Engineer: The target is a DUF4440 domain-containing protein from a Chloroflexota bacterium: MKEAKDLAIDSFYRWSQAFNSRNIEGMLEEMHFPHYRLSGRNDVKIWETSEEHQIMLEDDTQKLIDENWGETTTTDMSAVQFGDKKVHLTFLQTRRHPDGTPYNSFQTLWIFIEVNGRWGVKIRSSFLDNSLSDSNLF

The starting design is a 65-residue minibinder: MEDEDEEIIEILRKLIEKGFGKIAEHLLQFYLSTDDEEEFDDIIALADFFLKYASYLKFFNKKNQ

Predicted complex (target, then binder):
């Protein structure tokens, strides 16, 4: 039987694989709504529905493509479990060009919850410096 | 109760001092809108996250490079 932290980590990596494959529907399947994002530039964004968030994900994916993004890789994954239905994941994300060259890295804290048998991220926070990139959603 | 209130007030004050006033305001609204004990842990973890990395941003951000 998998523990909650394993289930949350599995949900994150499904989200990450979807993101790197530009599969926005796959990303939304690993998210809960209302959804919250807090950024290191003192910003808070809220999406009440997955439809609202889909529009922003499409726009921000295009911004990533415009800056010659190839993929985002994740390292330093750590999980803290708060009961059977909540996990905090911390990790480092690194944006890379198609040739693998890293060009932007940031610390991240995501809070995953289980609702009605489905794990997904409810709150995303990152220390992304928006002055270095037009894409600040990921 | 009162101990949790004091801890929340103190950490949000620190966030405001470091320039994270919008985040602090939102975390206060989370705190006031629910009685769920596990949201307290979320708020503390989120606040600590931004306080931890605030000095890193200032260190690298002398001239927007």
């Amino acid at each position: 039987m998998k523990e909650a932290k394993d289930l949350a980590i599995d949900s994150f990596y499904r989200w990450s694989q979807a993101f790197n494959s530009r599969n926005i529907e796959g990303m939304l399947e690993e998210m809960h709504f209302p959804h919250y994002r807090l950024s290191g530039r003192n910003d808070v964004k809220i999406w009440e529905t997955s439809e609202e968030h889909q529009i922003m994900l499409e726009d921000d994916t295009q911004k990533l493509i415009d800056e010659n993004w190839g993929e985002t890789t994740t390292t330093d994954m750590s999980a803290v479990q708060f009961g059977d239905k909540k996990v905090h994941l911390t990790f480092l994300q690194t944006r890379r060009h198609p040739d693998g060259t890293p060009y932007n890295s940031f610390q991240t804290l995501w809070i995953f919850i289980e609702v009605n048998g489905r794990w997904g991220v409810k709150i995303r926070s990152s220390f992304l410096d928006n002055s270095l990139s037009d894409s600040n959603l990921f | 109760m009162e101990d949790e209130d004091e801890e929340i007030i103190e950490i949000l004050r620190k966030l405001i001092e470091k320039g994270f006033g919008k985040i602090a305001e939102h975390l206060l609204q989370f705190y006031l809108s629910t009685d769920d004990e596990e949201e307290f842990d979320d708020i503390i973890a989120l606040a600590d996250f931004f306080l931890k990395y605030a000095s890193y941003l200032k260190f690298f951000n002398k001239k927007n490079q």

Where do they meet?

Analyst: Mainly on the target's strands, around Tyr36, Leu38, Leu109, Ile111, Ile123 and Phe127, with Lys86 offering charge and the Asn42 loop offering hydrogen bonds. The binder presents helices 2 and 3 and neighbouring loops. Structures and outcomes alike are computed predictions, not measurements. Every swap is in the binder, and each step is compared with the baseline, the best design so far.

Engineer: Say what Phe20His+Gly21Lys+Tyr53Lys does to the interaction.

Analyst: It is predicted to loosen it. In the loop, His20 only grazes target Gly40 and Asn42, which Phe20 rests against. On helix 3, Lys53 gives up tyrosine's hydrogen bond to target Gln107. Both leave target Phe127, a plausible cost. Lys21 keeps its backbone bond, but Gly19 loses one. The start remains the baseline.

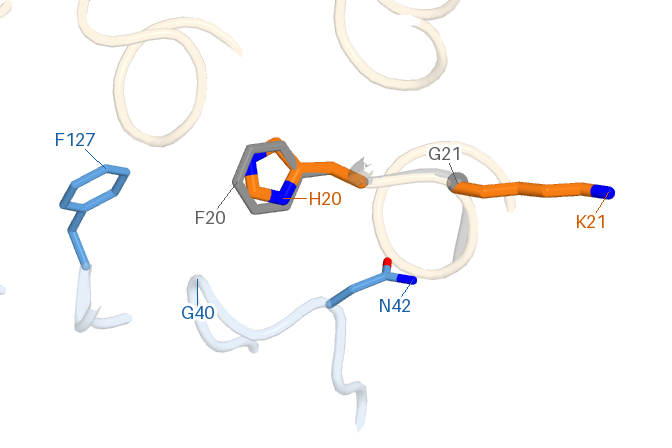
Phe20His+Gly21Lys near target Gly40, Asn42 and Phe127, with old side chains gray, new ones orange and target residues blue. Here and below, any dashes link polar atoms that lie close in one sampled model; the discussion ignores those that don't recur across predictions.

Engineer: Could Phe20Pro+Lys22Leu+Glu38Gln weaken the interaction?

Analyst: Yes, it likely weakens it greatly, and no reliable placement emerges. Proline may distort the backbone approaching target Asn42, which Lys22 also contacts, while Gln38 removes a negative charge beside target Lys86. The causes can't be separated, and none of these swaps is kept.

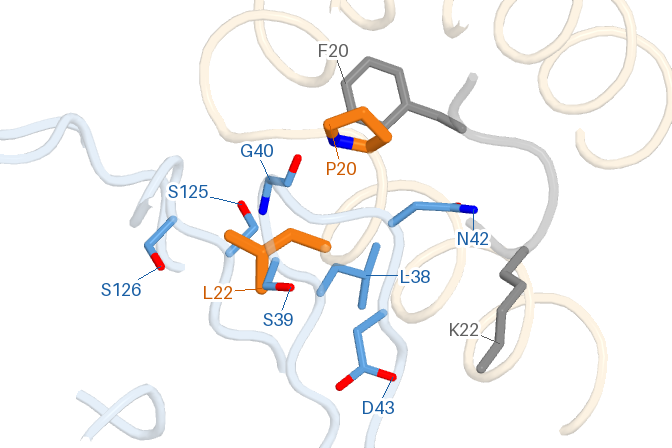
Phe20Pro+Lys22Leu laid onto the earlier design's pose, near target Gly40, Asn42 and Asp43.

Engineer: Would you expect Phe30Tyr+Ala54Ile+Leu57Met to destabilise the complex?

Analyst: No, stability likely stays the same. On helix 3, Ile54 reaches target Phe127 better than alanine, and Met57 replaces leucine's contact there. On helix 2, Tyr30 leaves target Tyr36 and just brushes Ile123. Gains and losses may cancel. The baseline stands.

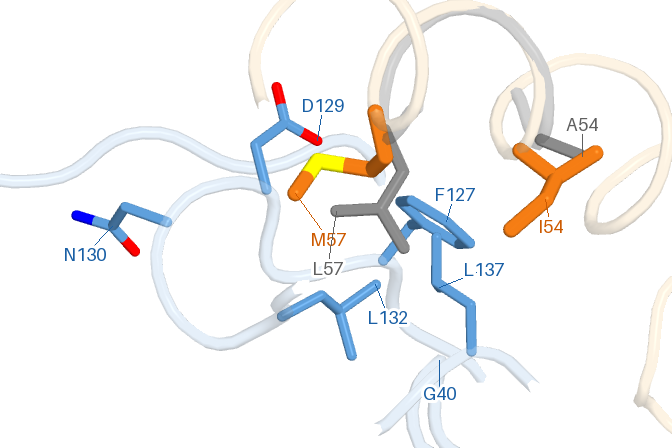
Leu57Met+Ala54Ile near target Phe127, Asp129 and Asn130.

Engineer: After Ile23His+Glu38Leu+Phe50Ala, does the binder attach better?

Analyst: Yes, it is predicted to, and this becomes the baseline. Ile23, on helix 2, contacts only target Asn42. His23 keeps that, reaches target Leu38, Ser39 and Phe127, and hydrogen-bonds to the Ser39 and Asp43 backbone. Ala50, on helix 3, retains only target Phe127, perhaps vacating room for histidine. The binder's Leu38 moves from target Lys86 to the hydrophobic Ile123. The pose also shifts, bringing binder Leu27 onto target Leu38, so no single swap earns the credit.

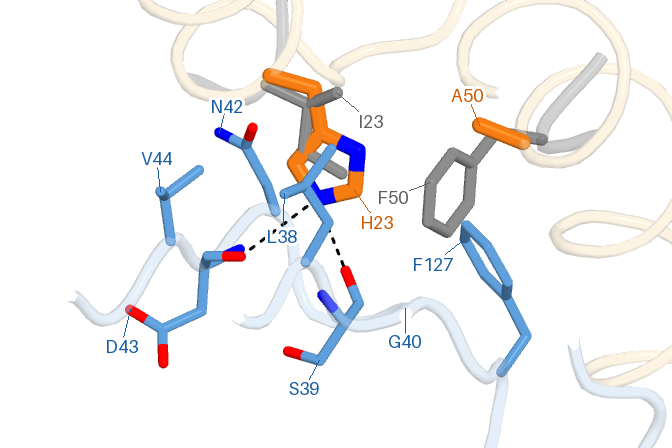
Ile23His+Phe50Ala near target Leu38, Ser39, Asn42, Asp43 and Phe127.

Engineer: Describe the predicted binding consequence of Gln29Lys+Phe30Tyr+Glu39Val.

Analyst: Improvement. All three join the baseline, though the contacts don't clearly explain the gain. Tyr30 lies against target Tyr36 and Ile123 as phenylalanine does, and position 29 has no lasting contact either way. Val39, on helix 3, drops a salt bridge to target Lys86, but the loop's Asp36 forms one. Binder His26 regains target Tyr36, and binder Leu38 trades target Ile123 for Phe82.

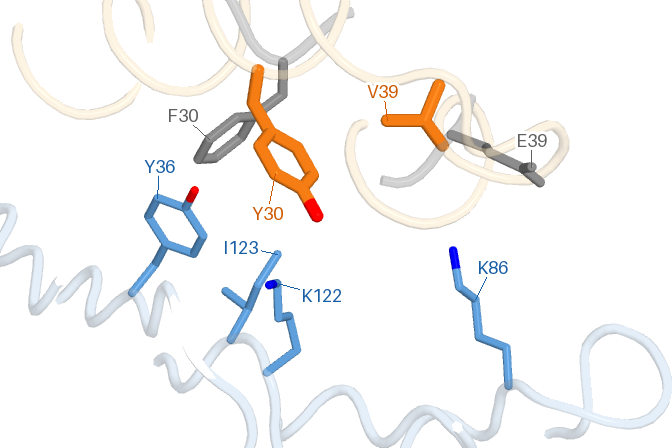
Phe30Tyr+Glu39Val near target Tyr36, Lys86 and Ile123.

Engineer: What does Asp41Tyr+Ile44Met+Phe60Lys do to the interaction?

Analyst: Nothing notable; it is predicted to hold. All three sit on helix 3. Tyr41 leans on target Phe82 just as aspartate does, while positions 44 and 60 stay off the target, which may explain the tolerance. The baseline is unchanged.

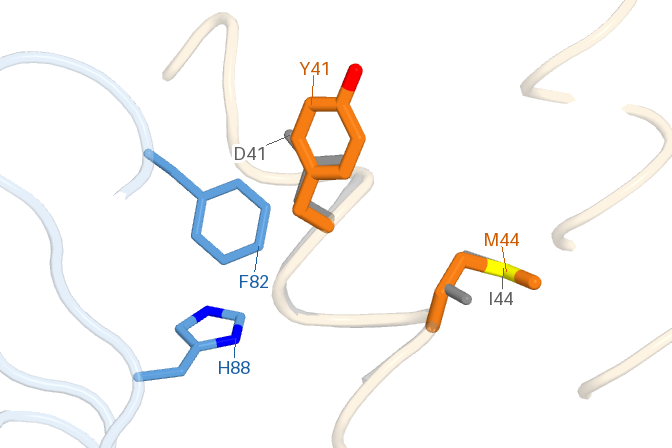
Asp41Tyr+Ile44Met near target Phe82 and His88.

Engineer: Could Glu10Lys+His26Phe+Phe60Lys weaken it?

Analyst: Unlikely; it should stay similar. On helix 2, Phe26 covers target Tyr36, Leu38 and Val44 like histidine, though it misses Ile46. Lys10, on helix 1, makes no contact. Lys60 gains a hydrogen bond to target Asn130, while Gly19 loses its bond to target Asn42. Nothing carries forward.

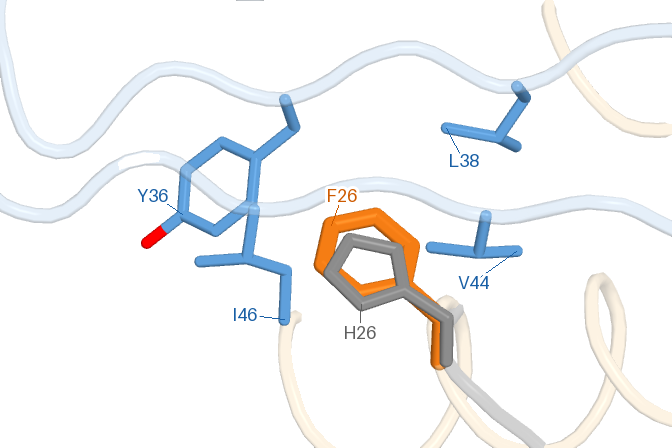
His26Phe near target Tyr36, Leu38, Val44 and Ile46.

Engineer: Would you expect Ala45Ser+Ala50Leu+Ala54Phe to destabilise the complex?

Analyst: Yes, severely, by prediction. Ser45 gains a hydrogen bond to target His88, but Leu50 and Phe54 do no more at target Phe127 than the alanines. Meanwhile His23 loses its bond to target Asp43, and Phe20 leaves target Phe127. Extra bulk on helix 3 may displace these neighbours. The baseline stays.

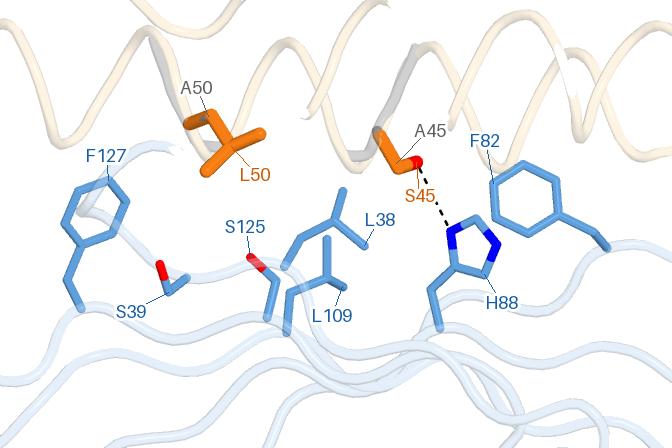
Ala45Ser+Ala50Leu near target His88, Leu109 and Phe127.

Engineer: Does the binder attach better after Gly19His+His26Tyr+Asp42Phe?

Analyst: No, it is predicted to attach far less well, with no dependable pose. Phe42 cannot replace the salt bridge to target Lys86 or the hydrogen bond to target His88 that Asp42 makes from helix 3. Losing Gly19 may also strain the loop, and Tyr26 enlarges a contact residue. All three are dropped.

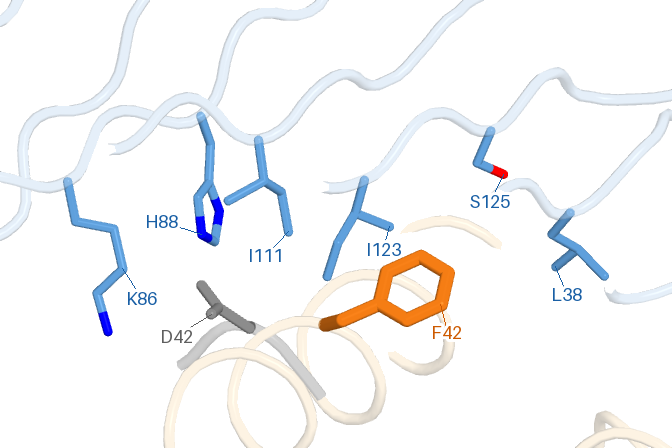
Asp42Phe near target Lys86, His88 and Ile111.

Engineer: What is predicted for His23Arg+Asp36Gln+Asn61Leu?

Analyst: Decline. It is steep, so the baseline stands. Arg23 bonds to target Gly40's backbone instead of those of Ser39 and Asp43, suggesting that the long side chain fits differently from the compact ring. Neutral Gln36 forfeits the salt bridge to target Lys86, and Leu61, on helix 3, only skims target Arg41.

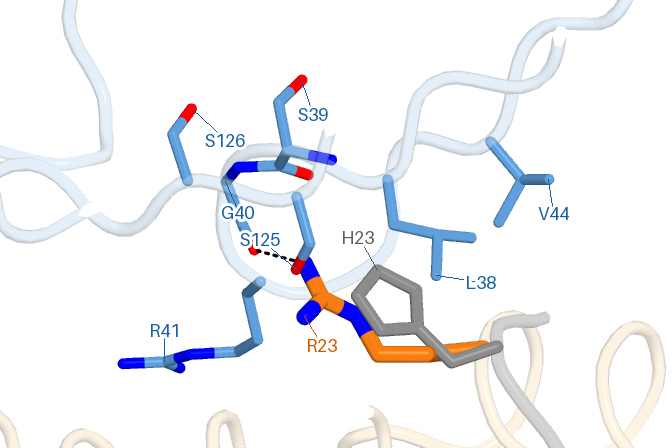
His23Arg near target Leu38, Ser39 and Gly40.

Engineer: Say what Asp42Met+Leu46Val+Tyr53Lys does to the interaction.

Analyst: It is predicted to loosen it drastically, leaving the placement uncertain. Three helix 3 contacts change together. Met42 lacks the charge for target Lys86, Val46 has less reach than leucine toward target Leu109, Ile111 and Ile123, and Lys53 removes the ring beside target Phe127. None is kept.

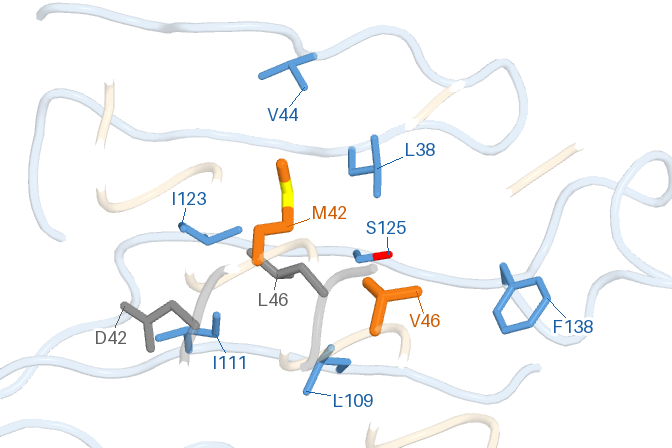
Leu46Val+Asp42Met near target Leu109, Ile111 and Ile123.

Engineer: Could His26Met+Asp36Tyr+Leu46Ile weaken it?

Analyst: Yes, it likely weakens it sharply. Tyr36 in the binder loses the bridge to target Lys86, and binder Ile46, branched nearer the backbone than leucine, no longer reaches target Leu109. Met26 makes the same contacts as the tolerated Phe26, so the other two swaps look more suspect. The baseline holds.

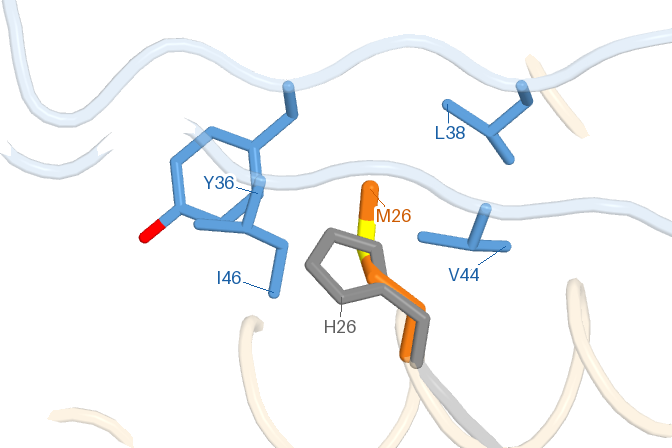
His26Met near target Tyr36, Leu38, Val44 and Ile46.

Engineer: Would you expect Phe20Ser+His26Leu+Asp41Met to destabilise the complex?

Analyst: No, stability likely stays about level. Leu26 keeps all of histidine's hydrophobic partners, and Met41 still meets target Phe82. Ser20 gives up most of phenylalanine's contacts, but His23 picks up target Phe127, perhaps compensating. The ring at 20 appears dispensable here. The baseline doesn't move.

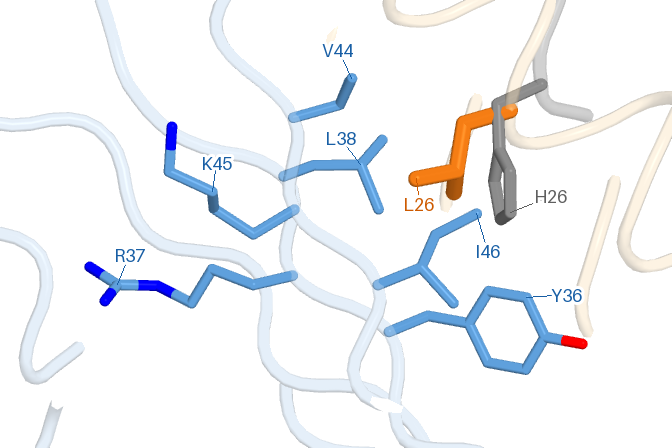
His26Leu near target Tyr36, Leu38, Val44 and Ile46.

Engineer: After His26Phe+Tyr30Leu+Glu37Pro, does the binder attach better?

Analyst: No, the prediction is about as before. Phe26 again covers most of histidine's patch. Leu30 loses target Tyr36 and scarcely reaches Ile123, while loop position 37 has no stable contact either way. Leu57 gains target Phe127. Tyr30 seems replaceable, but the baseline keeps it.

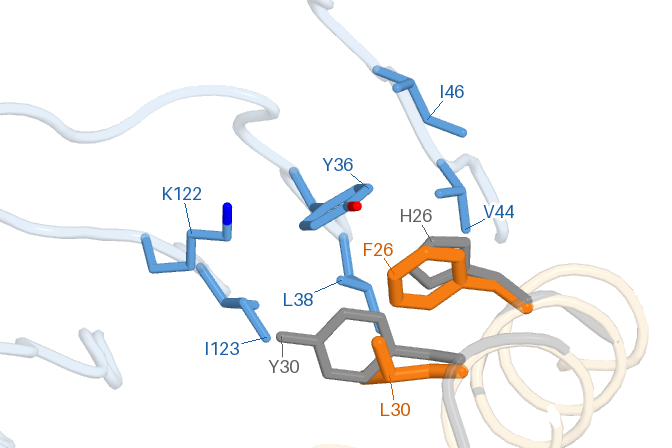
His26Phe+Tyr30Leu near target Tyr36, Leu38 and Ile123.

Engineer: Give a verdict on the predicted effect of Gly19Phe+Asp36Glu+Ala54Val.

Analyst: Decline. It is large, with no trustworthy pose, so the swaps are discarded. Both replacements of Gly19 coincide with this result, suggesting that the loop needs glycine's flexibility near target Asn42. However, Glu36 also lengthens the acid facing target Lys86, and Val54 adds bulk near target Phe127.

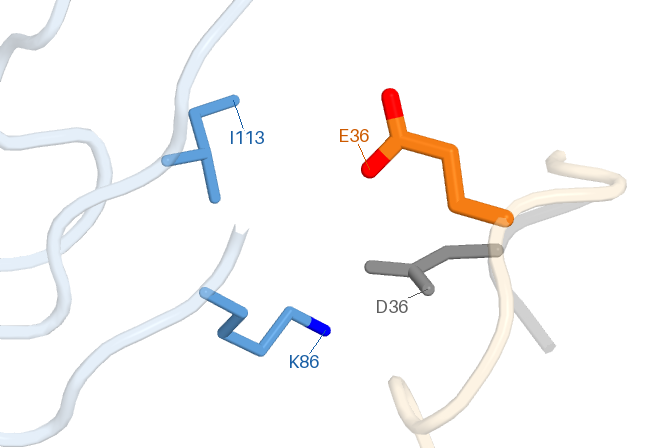
Asp36Glu near target Lys86 and Ile113.

Engineer: What does Phe20Tyr+Asp36Glu+Tyr53Gly do to the interaction?

Analyst: It is predicted to loosen it. Tyr20 keeps phenylalanine's contacts and adds a hydrogen bond to target Gly40's backbone. But Glu36 fails to bridge to target Lys86 despite its charge, so length seems to matter. Gly53 loses target Gln107 and most contact with Phe127, and may unsettle the helix. The baseline remains.

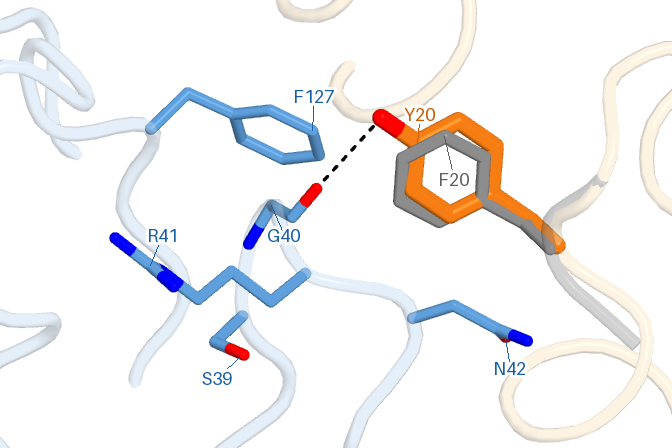
Phe20Tyr near target Gly40, Asn42 and Phe127.

Engineer: Could Leu27Phe+Tyr30Leu+Ala50Leu weaken it?

Analyst: Yes, likely by a wide margin. On helix 2, Phe27 still meets target Leu38, while Leu30 leaves the target. Leu50 and Phe20 both lose target Phe127. Since Leu30 is tolerated in an earlier step, crowding at 50 or 27 is the likelier cause. These swaps aren't kept.

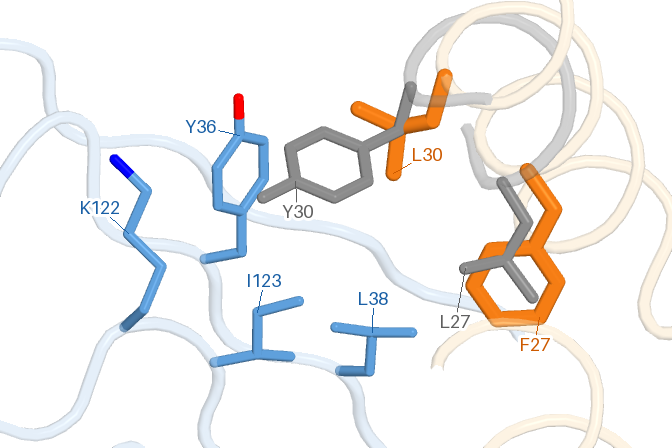
Tyr30Leu+Leu27Phe near target Tyr36, Leu38 and Ile123.

Engineer: Which design comes out best overall?

Analyst: The one carrying Ile23His+Gln29Lys+Phe30Tyr+Glu38Leu+Glu39Val+Phe50Ala, predicted to bind better than the start, with a confidently modelled interface: MEDEDEEIIEILRKLIEKGFGKHAEHLLKYYLSTDDELVFDDIIALADFALKYASYLKFFNKKNQ

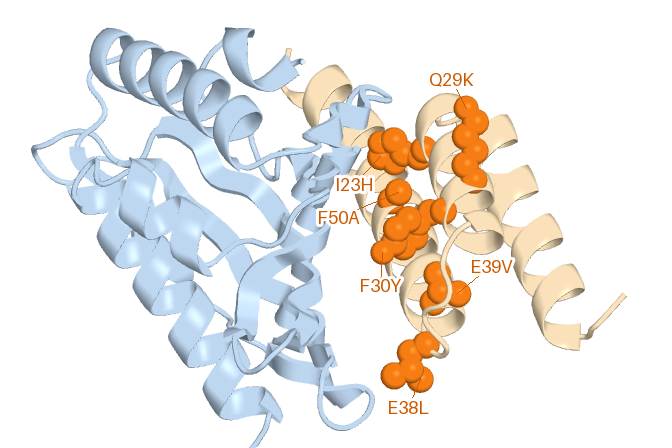
The whole final complex, with the target pale blue, the binder pale orange and side chains that differ from the start as orange spheres.

Engineer: What does this target want from a binder?

Analyst: With swaps always grouped, individual preferences are inferences. Around target Asn42, the predictions favor Gly19 and an intact run of backbone hydrogen bonds, with His23 bonding to the target's Ser39 and Asp43 backbone and a small alanine at 50. At target Lys86 they favor short acids, Asp36 and Asp42, the latter also bonding to target His88. Leu46 suits the target's hydrophobic Leu109, Ile111 and Ile123, while Phe49 and Tyr53 supply rings against target Gln107 and Phe127.

Binder position 26 accepts histidine, leucine or phenylalanine, and 30, 41, 44 and 60 look forgiving. The predictions argue against bulk at 19 or 50, proline at 20, arginine at 23, valine or isoleucine at 46, and replacing Asp36, Asp42 or Tyr53.